Scientist: The target is a bacterial ABM domain-containing protein: MSIWVILKSQVKSEKYDDLMGFLEKNLPRVRSFPGCFGVSVQRSSDDRTMLFQERWLSRSHHESYLESISQNGVMEALAGFLEKPPEILYLEDVDI
The starting nanobody, numbered sequentially, is: QVQLQESGGGLVQAGGSLRLSCAASGSTFFIPAMGWYRQAPGKEREFVAAITFFGSTRYADSVKGRFTISRDNAKNTVYLQMNSLKPEDTAVYYCAVRLSLRSEPGYWGQGTQVTVSS

Structure prediction before any mutation:
Amino acid sequence: MSIWVILKSQVKSEKYDDLMGFLEKNLPRVRSFPGCFGVSVQRSSDDRTMLFQERWLSRSHHESYLESISQNGVMEALAGFLEKPPEILYLEDVDI
Amino acid sequence: QVQLQESGGGLVQAGGSLRLSCAASGSTFFIPAMGWYRQAPGKEREFVAAITFFGSTRYADSVKGRFTISRDNAKNTVYLQMNSLKPEDTAVYYCAVRLSLRSEPGYWGQGTQVTVSS
């Protein structure tokens, strides 16, 4: 059963525009990664919170993506734009 | 938000062993990396060891061969097994959450005291 993956990030005050440039280059990679069904991105009105709402075939597929970016330097580059590690939630649909 | 709770500190004689634990809780189900740091009185906080979710580890030279970091991903808990303890290991030991082995820590625990007597 496919799942939601929700990432909530706090963006460093002067880094929003740089992060947008980074994401333009890197979101196609996550969207094309095996098991990714889609990624949408939202921001708070003050540009300090950024939310990633992602649909994945499974938690294991998302963990494989995270392992890939931990090995190629993308995760460390991402850390440079954020105040702290993102909150990451794995959620299932509720049948109601 | 991630909350970190260290435990396992105490007083031990030189040559002895202690096992520290740090449990992460909060609104996240995935913690990319965790680490241990220590701070002796009058000194700067220094890196001790780190481990990623995927099992990669890194150690300070001063503890290699004596300390072992491990983690239980299901419990979001990191451990530090400290063997062959020396008086110079006396410090407050802090747990931290990191995005990778090389990034700055983003969340810190309150620390647990380790005292090694001769």
């Amino acid at each position: 059963m496919s799942i939601w993956v929700i990432l909530k990030s706090q963006v460093k005050s002067e880094k929003y525009d740089d992060l947008m440039g980074f994401l333009e280059k890197n979101l196609p990679r996550v969207r094309s990664f095996p098991g990714c069904f889609g990624v949408s991105v939202q921001r708070s009105s003050d540009d300090r919170t950024m939310l990633f709402q992602e649909r994945w075939l499974s938690r294991s597929h998302h963990e494989s993506y995270l392992e890939s970016i931990s090995q190629n330097g993308v995760m460390e580059a991402l850390a440079g734009f954020l105040e702290k590690p993102p909150e990451i939630l794995y959620l299932e649909d509720v049948d109601i | 938000q991630v909350q970190l709770q260290e435990s396992g500190g105490g007083l031990v004689q030189a040559g002895g062993s202690l096992r520290l634990s740090c449990a992460a809780s909060g609104s996240t189900f995935f913690i990319p990396a965790m680490g241990w740091y220590r701070q002796a009185p009058g000194k700067e906080r220094e890196f001790v060891a780190a481990i990623t979710f995927f099992g990669s580890t890194r150690y300070a030279d001063s503890v290699k061969g004596r300390f072992t970091i491990s983690r239980d991903n299901a419990k979001n808990t990191v451990y530090l097994q400290m063997n062959s303890l020396k008086p110079e290991d006396t410090a407050v030991y802090y747990c931290a959450v990191r995005l990778s082995l090389r990034s700055e820590p983003g969340y810190w625990g309150q620390g647990t005291q380790v005292t090694v007597s001769s």

Colleague: All structures and binding effects here are computed estimates, with no experimental test behind them.

Scientist: The first design combines F54Y and Y107D. In the binder, CDR2's F54 rests on target helix residues L66 and E67, while CDR3's Y107 lies against target K84 and P85 and hydrogen-bonds to P85's backbone. What happens?

Colleague: The predicted effect is negative, and the binder has no reliable placement. Aspartate removes a broad ring from the target's loop, which may matter, but either edit could be responsible.

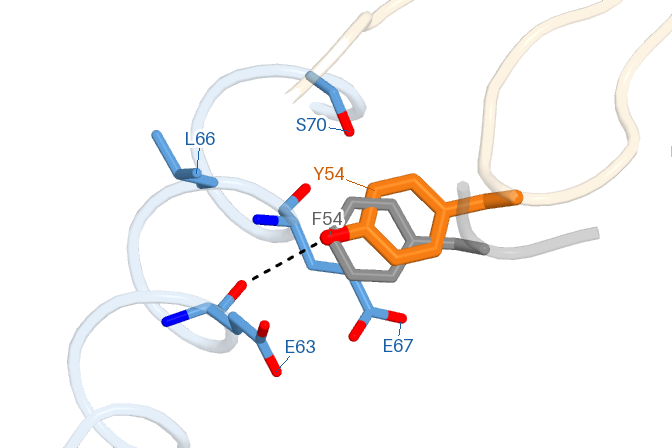
F54Y near target E63, L66, E67 and S70, with the old side chain gray, the new one orange and target residues blue. Here and below, any dashes link polar atoms that lie close in one sampled model; only those that persist from model to model count as bonds in the text.

Scientist: And Y107I alone, replacing that ring beside target K84 and P85?

Colleague: It is less likely to bind than the starting design, by the model, and its position is uncertain. Aromatic rings stack well on proline, so being hydrophobic is probably not enough here.

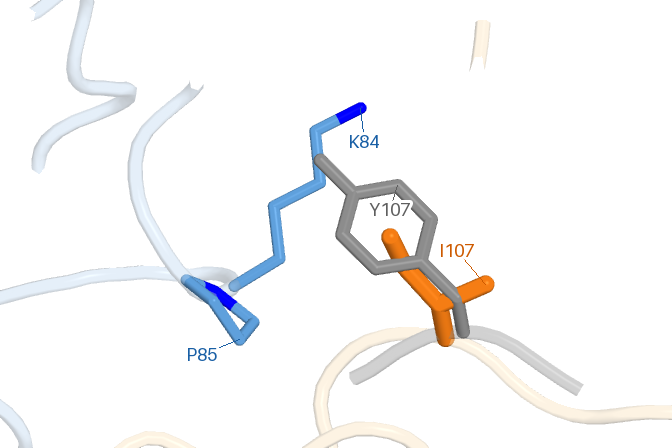
Y107I beside target K84 and P85.

Scientist: What about F54H with R98Y? F54 covers target L66 and E67, and CDR3's R98 only grazes target P85.

Colleague: The pair is expected to reduce affinity, and no clear binding arrangement emerges. Histidine is a more polar partner for leucine than phenylalanine is, though its effect can't be separated from the new tyrosine's.

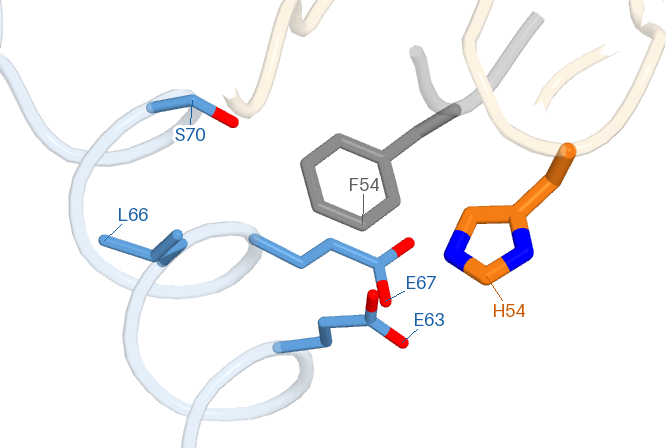
F54H with target E63, L66, E67 and S70.

Scientist: Suppose F54N replaces the ring on that helix, and L99Y replaces the CDR3 leucine touching target M75, A79 and P85.

Colleague: That is a predicted loss, with no dependable contacts to inspect. Asparagine offers less nonpolar surface, and tyrosine may crowd the leucine's site. The starting design remains the baseline.

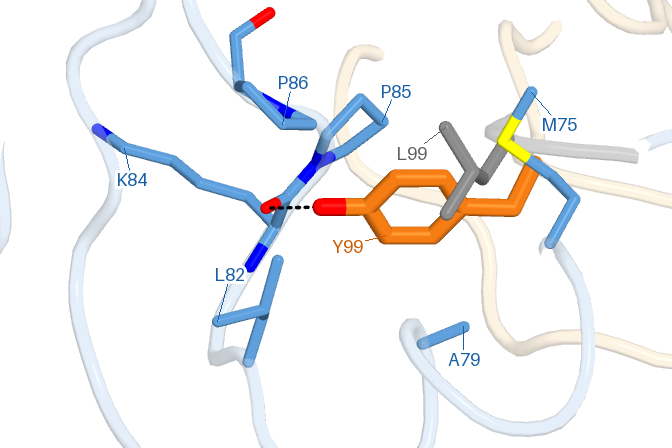
L99Y among target M75, A79, L82, K84, P85 and P86.

Scientist: Next come T28D and F53Y. CDR1's T28 touches E87 on a target strand and hydrogen-bonds to the backbone of I88. CDR2's F53 leans on target E63.

Colleague: They are predicted to be advantageous and become the baseline. Y53 keeps the packing and adds a hydrogen bond to E63, while binder R102 reaches target E76. D28 only brushes target I88 and L89, and binder S27 and F29 lose hydrogen bonds to the target. The new tyrosine bond may help, but neither edit is isolated.

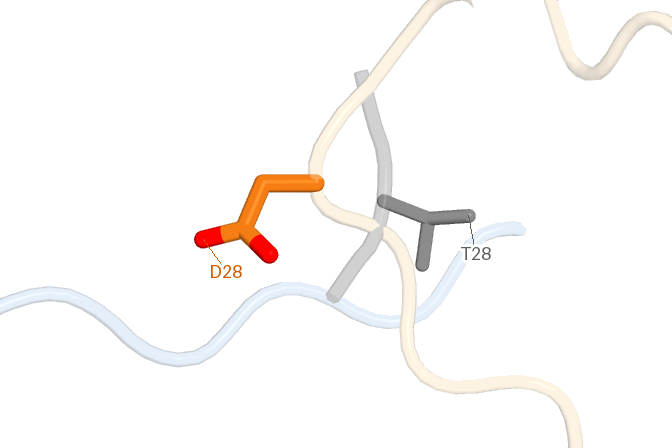
T28D, with the old binder laid onto the new pose and no target residue close enough to draw.

Scientist: CDR3's S103 hydrogen-bonds through its backbone to target E76. How does S103Y fare?

Colleague: A large loss is predicted, and the binder no longer docks convincingly. A backbone bond doesn't require serine as such, so the bulky ring perhaps crowds the site or reshapes the loop.

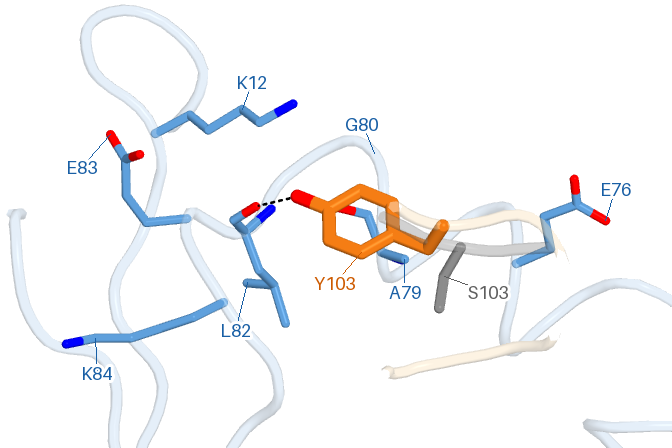
S103Y near target E76, A79, L82, E83 and K84.

Scientist: What of P32F with R98A? CDR1's P32 scarcely reaches target I88, and R98 makes little contact with target P85.

Colleague: This design is more likely to bind, by the model, so both edits carry forward. F32 lies against target M75, P85 and P86, while A98 stays peripheral. Binder I31 gains target E63 and L66, although F29 and F30 give up contacts. A ring covering that nonpolar patch is a plausible explanation, but R98A may contribute.

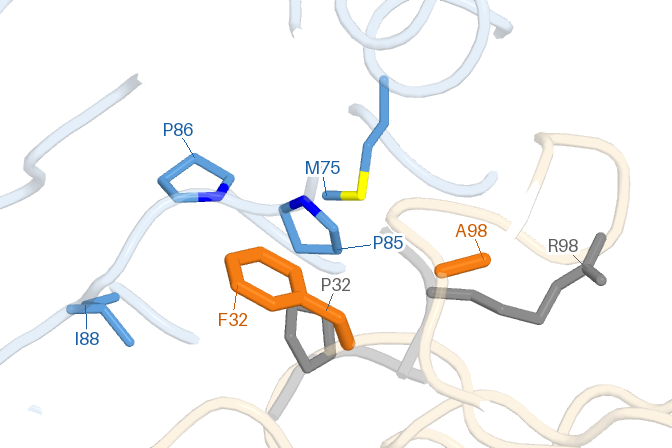
P32F and R98A with target M75, P85, P86 and I88.

Scientist: Now S27E and I31P, both in CDR1. S27 skims target E87 and I88, and I31 sits against target E63, L66 and I88.

Colleague: The predicted effect is positive, making this the baseline. Neither new residue holds a lasting contact. Binder F30 regains target L66, but D28 approaches the like-charged target E87, and Y107 loses its hydrogen bond. The contacts don't explain the result, though proline might stiffen the loop usefully.

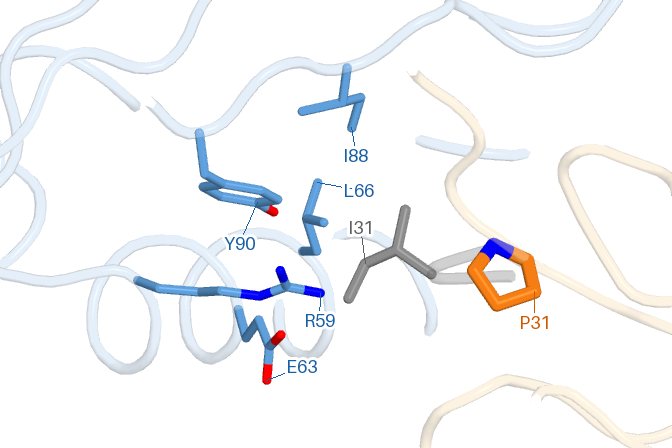
I31P near target R59, E63, L66, I88 and Y90.

Scientist: Y53G removes the side chain that touches and hydrogen-bonds to target E63. What follows?

Colleague: It is expected to enhance affinity and joins the baseline. G53 has no persistent contact, but CDR1 rearranges. D28 leaves target E87 and the neighboring strand residues to form a salt bridge with target R59, while binder E27 moves against E87. Removing the ring may allow a better overall fit, and the tyrosine's hydrogen bond appears dispensable.

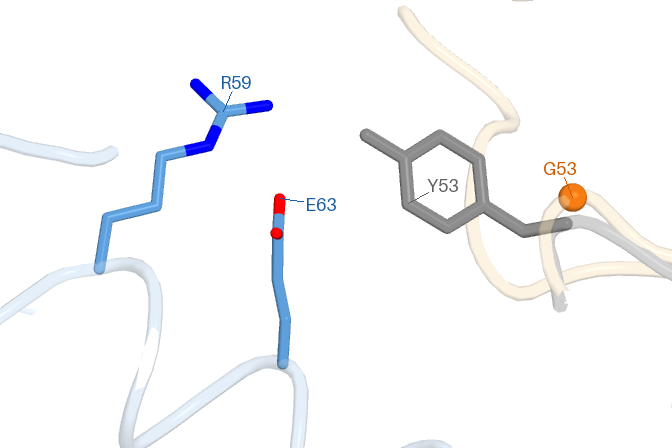
Y53G with target R59 and E63.

Scientist: How about D28T and F30L? D28 makes that salt bridge, and F30 now rests on target E63.

Colleague: They are predicted to be damaging. T28 touches target I88, and L30 still meets E63. Binder P31 gains target M75 and Y107 recovers its hydrogen bond, but the salt bridge is gone. That seems the likeliest cost, although the smaller leucine could share the blame.

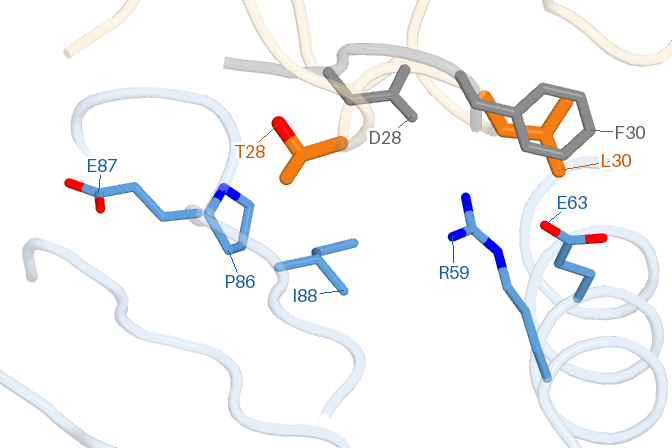
D28T and F30L with target R59, E63, P86, E87 and I88.

Scientist: Binder E27 presses against target E87, one negative charge beside another. What does E27I do?

Colleague: It is expected to reduce affinity. I27 still touches E87, and the apparent repulsion disappears, so the contacts don't account for this. Glutamate may simply suit an exposed loop position better.

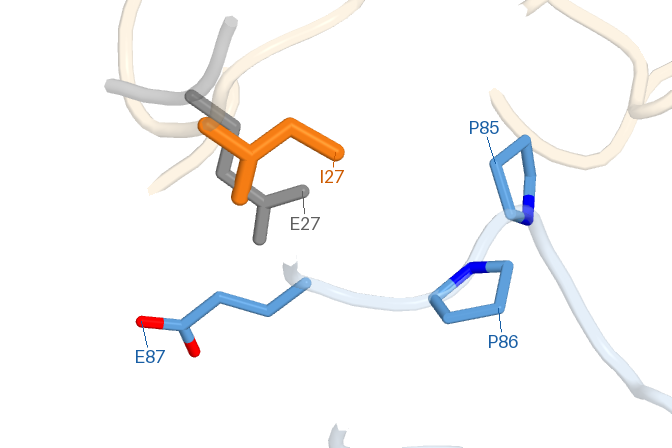
E27I beside target P85, P86 and E87.

Scientist: In the baseline, F54 spans target E63, L66, E67 and S70. And F54P?

Colleague: The predicted effect is strongly negative. P54 reaches only E67. Binder P31 loses target L66 and E27 leaves target E87, while F30 picks up L66 and S100 hydrogen-bonds to target E76. Proline probably cannot cover the helix as the flat ring does, and it may also distort CDR2.

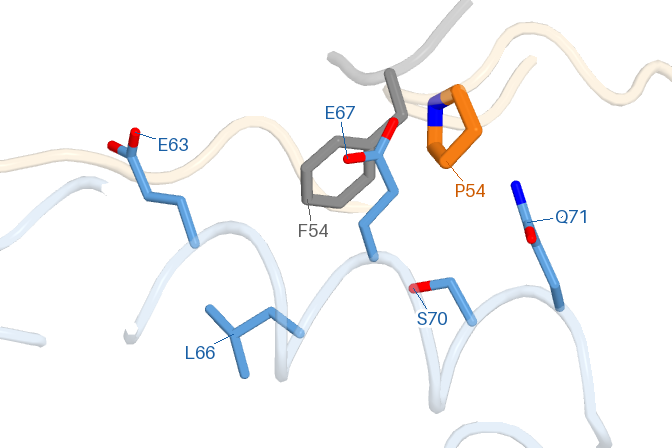
F54P along target E63, L66, E67, S70 and Q71.

Scientist: Take F30R with F32I. F30 contacts target E63, and F32 covers target M75, P85, P86 and I88.

Colleague: That design is far less likely to bind, by the model, and has no trustworthy pose. Arginine could in principle pair with E63, but nothing supports that here. Losing either aromatic ring may undo CDR1's packing.

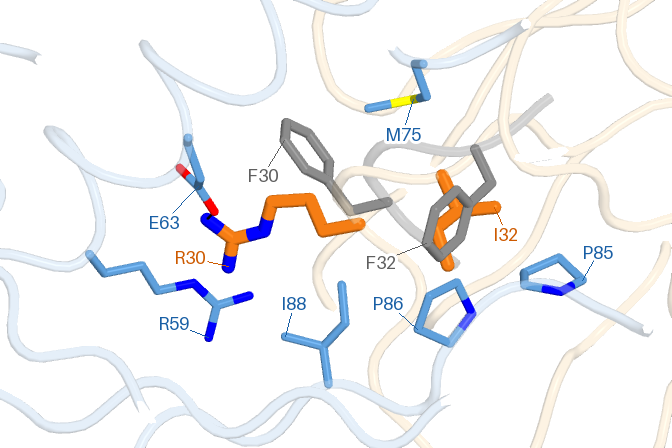
F30R and F32I with target R59, E63, M75, P85, P86 and I88.

Scientist: What about F32Y and L99I? F32 occupies that same patch, and L99 nestles among target M75, L78, A79, K84, P85 and P86.

Colleague: They are predicted to be tolerated, about level with the baseline, which stays. Y32 keeps P85 and P86 and hydrogen-bonds to P86's backbone, but gives up M75 and I88. I99 trades target L78 for L82. Keeping an aromatic at one site and a branched aliphatic at the other likely preserves the fit.

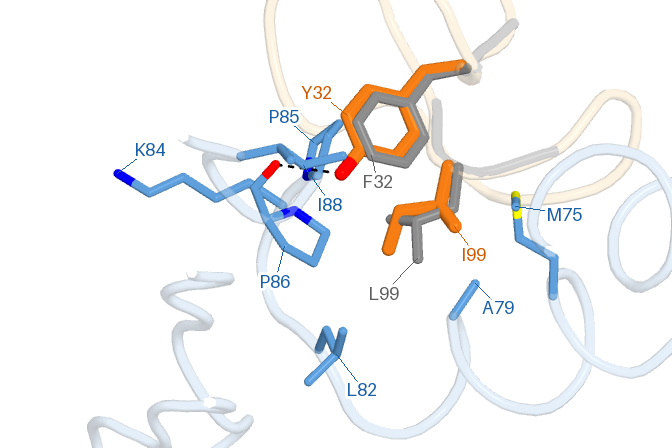
F32Y and L99I with target M75, A79, L82, K84, P85, P86 and I88.

Scientist: Now F30R comes with G106R. F30 leans on target E63, and CDR3's G106 lies at the fringe of target E83, K84 and P85.

Colleague: The pair is expected to reduce affinity sharply, leaving the placement unresolved. R106 could crowd the loop or repel K84. F30R is common to this design and the earlier loss, which makes it suspect without isolating it.

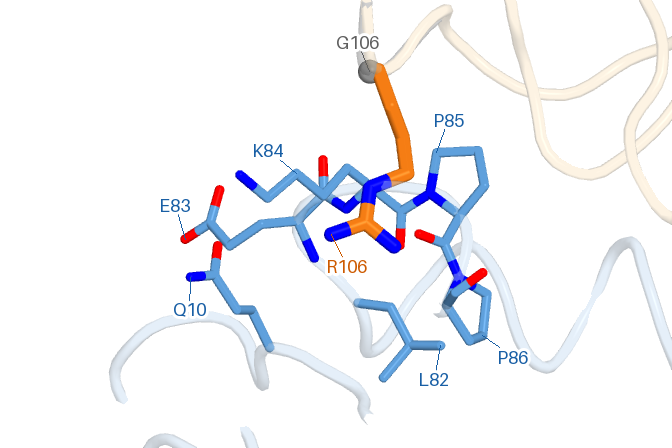
G106R near target L82, E83, K84, P85 and P86, with the variant laid onto the earlier design's pose.

Scientist: And F54Y with L99F, enlarging both the ring on the target's E63 to S70 stretch and the leucine between target M75 and P85?

Colleague: It is a large predicted loss. Y54 hydrogen-bonds to the backbones of E63 and E67 but stops packing against E63, L66 and S70. F99 keeps most of the leucine's partners, while binder F32 loses target M75 and S100 loses target E76. The added bulk may displace neighbors, and the new hydrogen bonds don't seem to repay the lost packing.

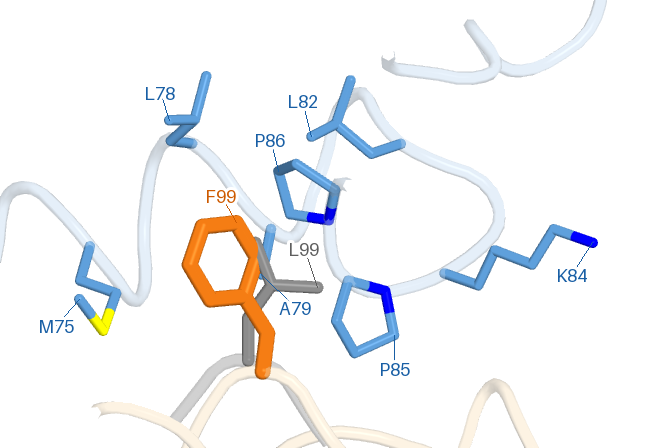
L99F among target M75, L78, A79, L82, K84, P85 and P86.

Scientist: A98I and S103N change CDR3 residues that hardly meet the target, A98 near P85 and S103 near E76 and A79. Does that matter?

Colleague: They are predicted to be severely damaging, and no convincing complex forms. Such slight contacts don't explain it. These small residues may be needed for the shape of the loop that presents L99.

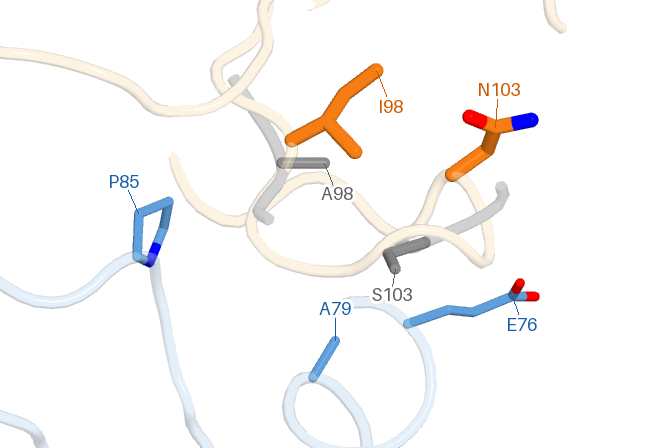
A98I and S103N near target E76, A79 and P85, with the variant laid onto the earlier design's pose.

Scientist: What if F32P and F54L replace the rings on the target's M75 and P85 patch and on its L66 helix?

Colleague: Binding becomes much less likely, by the model, and the binder's position is unclear. Both replacements are nonpolar but smaller, so the loss of broad packing surfaces is a reasonable guess.

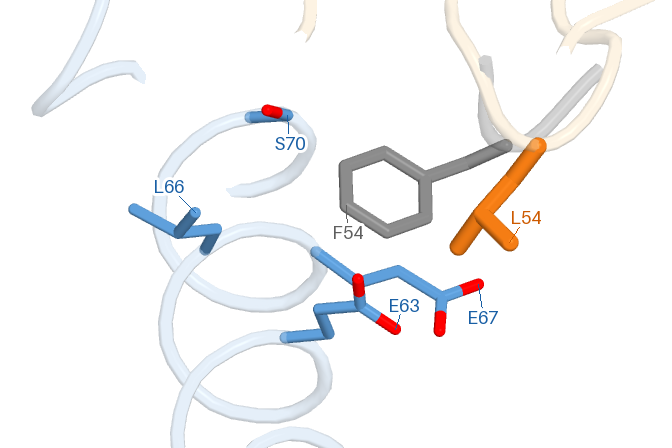
F54L near target E63, L66, E67 and S70, with the variant laid onto the earlier design's pose.

Scientist: And S103F with Y107W? S103 sits just off target E76 and A79, and Y107 lies against target K84 and P85.

Colleague: The predicted effect is heavily negative, with no settled pose. F103 echoes the earlier trouble with tyrosine there, so bulk is a likely cause. Whether tryptophan alone would fit at 107 remains open.

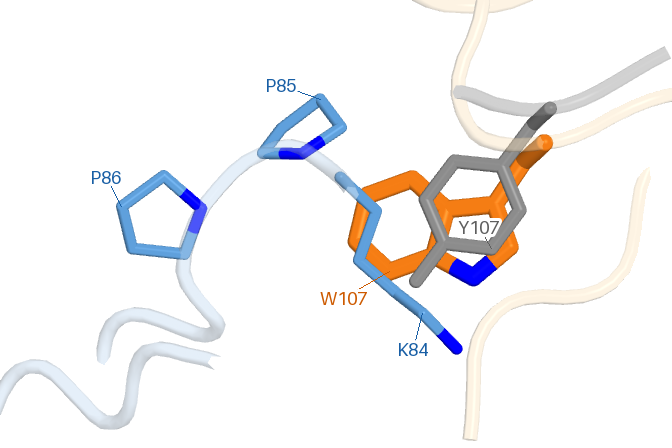
Y107W beside target K84, P85 and P86.

Scientist: Which design is best overall?

Colleague: The baseline reached with Y53G, which carries S27E, T28D, I31P, P32F, F53G and R98A relative to the start. It is far more likely to bind, by the model, and its interface is confidently predicted. Its sequence is: QVQLQESGGGLVQAGGSLRLSCAASGEDFFPFAMGWYRQAPGKEREFVAAITGFGSTRYADSVKGRFTISRDNAKNTVYLQMNSLKPEDTAVYYCAVALSLRSEPGYWGQGTQVTVSS

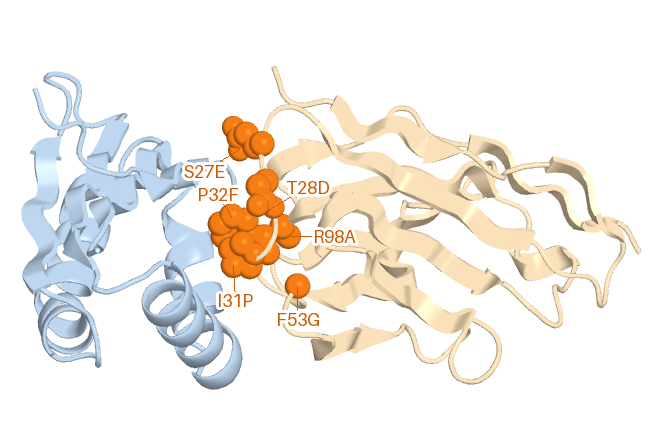
The final complex, with the target pale blue, the binder pale orange and side chains that differ from the start as orange spheres.

Scientist: So what does this target want from a binder?

Colleague: The predictions favor close nonpolar packing. Around target M75, P85 and P86, they favor an aromatic at binder position 32 and a branched aliphatic at 99. Binder F54 suits the helix around target L66, and Y107 suits target K84 and P85. At the edges, they favor binder D28 paired with target R59, F30 on target E63, and S100 and R102 against target E76. Binder E27 and P31 are worth keeping, along with small residues at 53, 98 and 103.

They argue against replacing F54 or Y107, enlarging 103, and putting rings at 99 or arginine at 30, though much of that evidence comes from paired edits. Nor do they favor giving up packing just to add a hydrogen bond.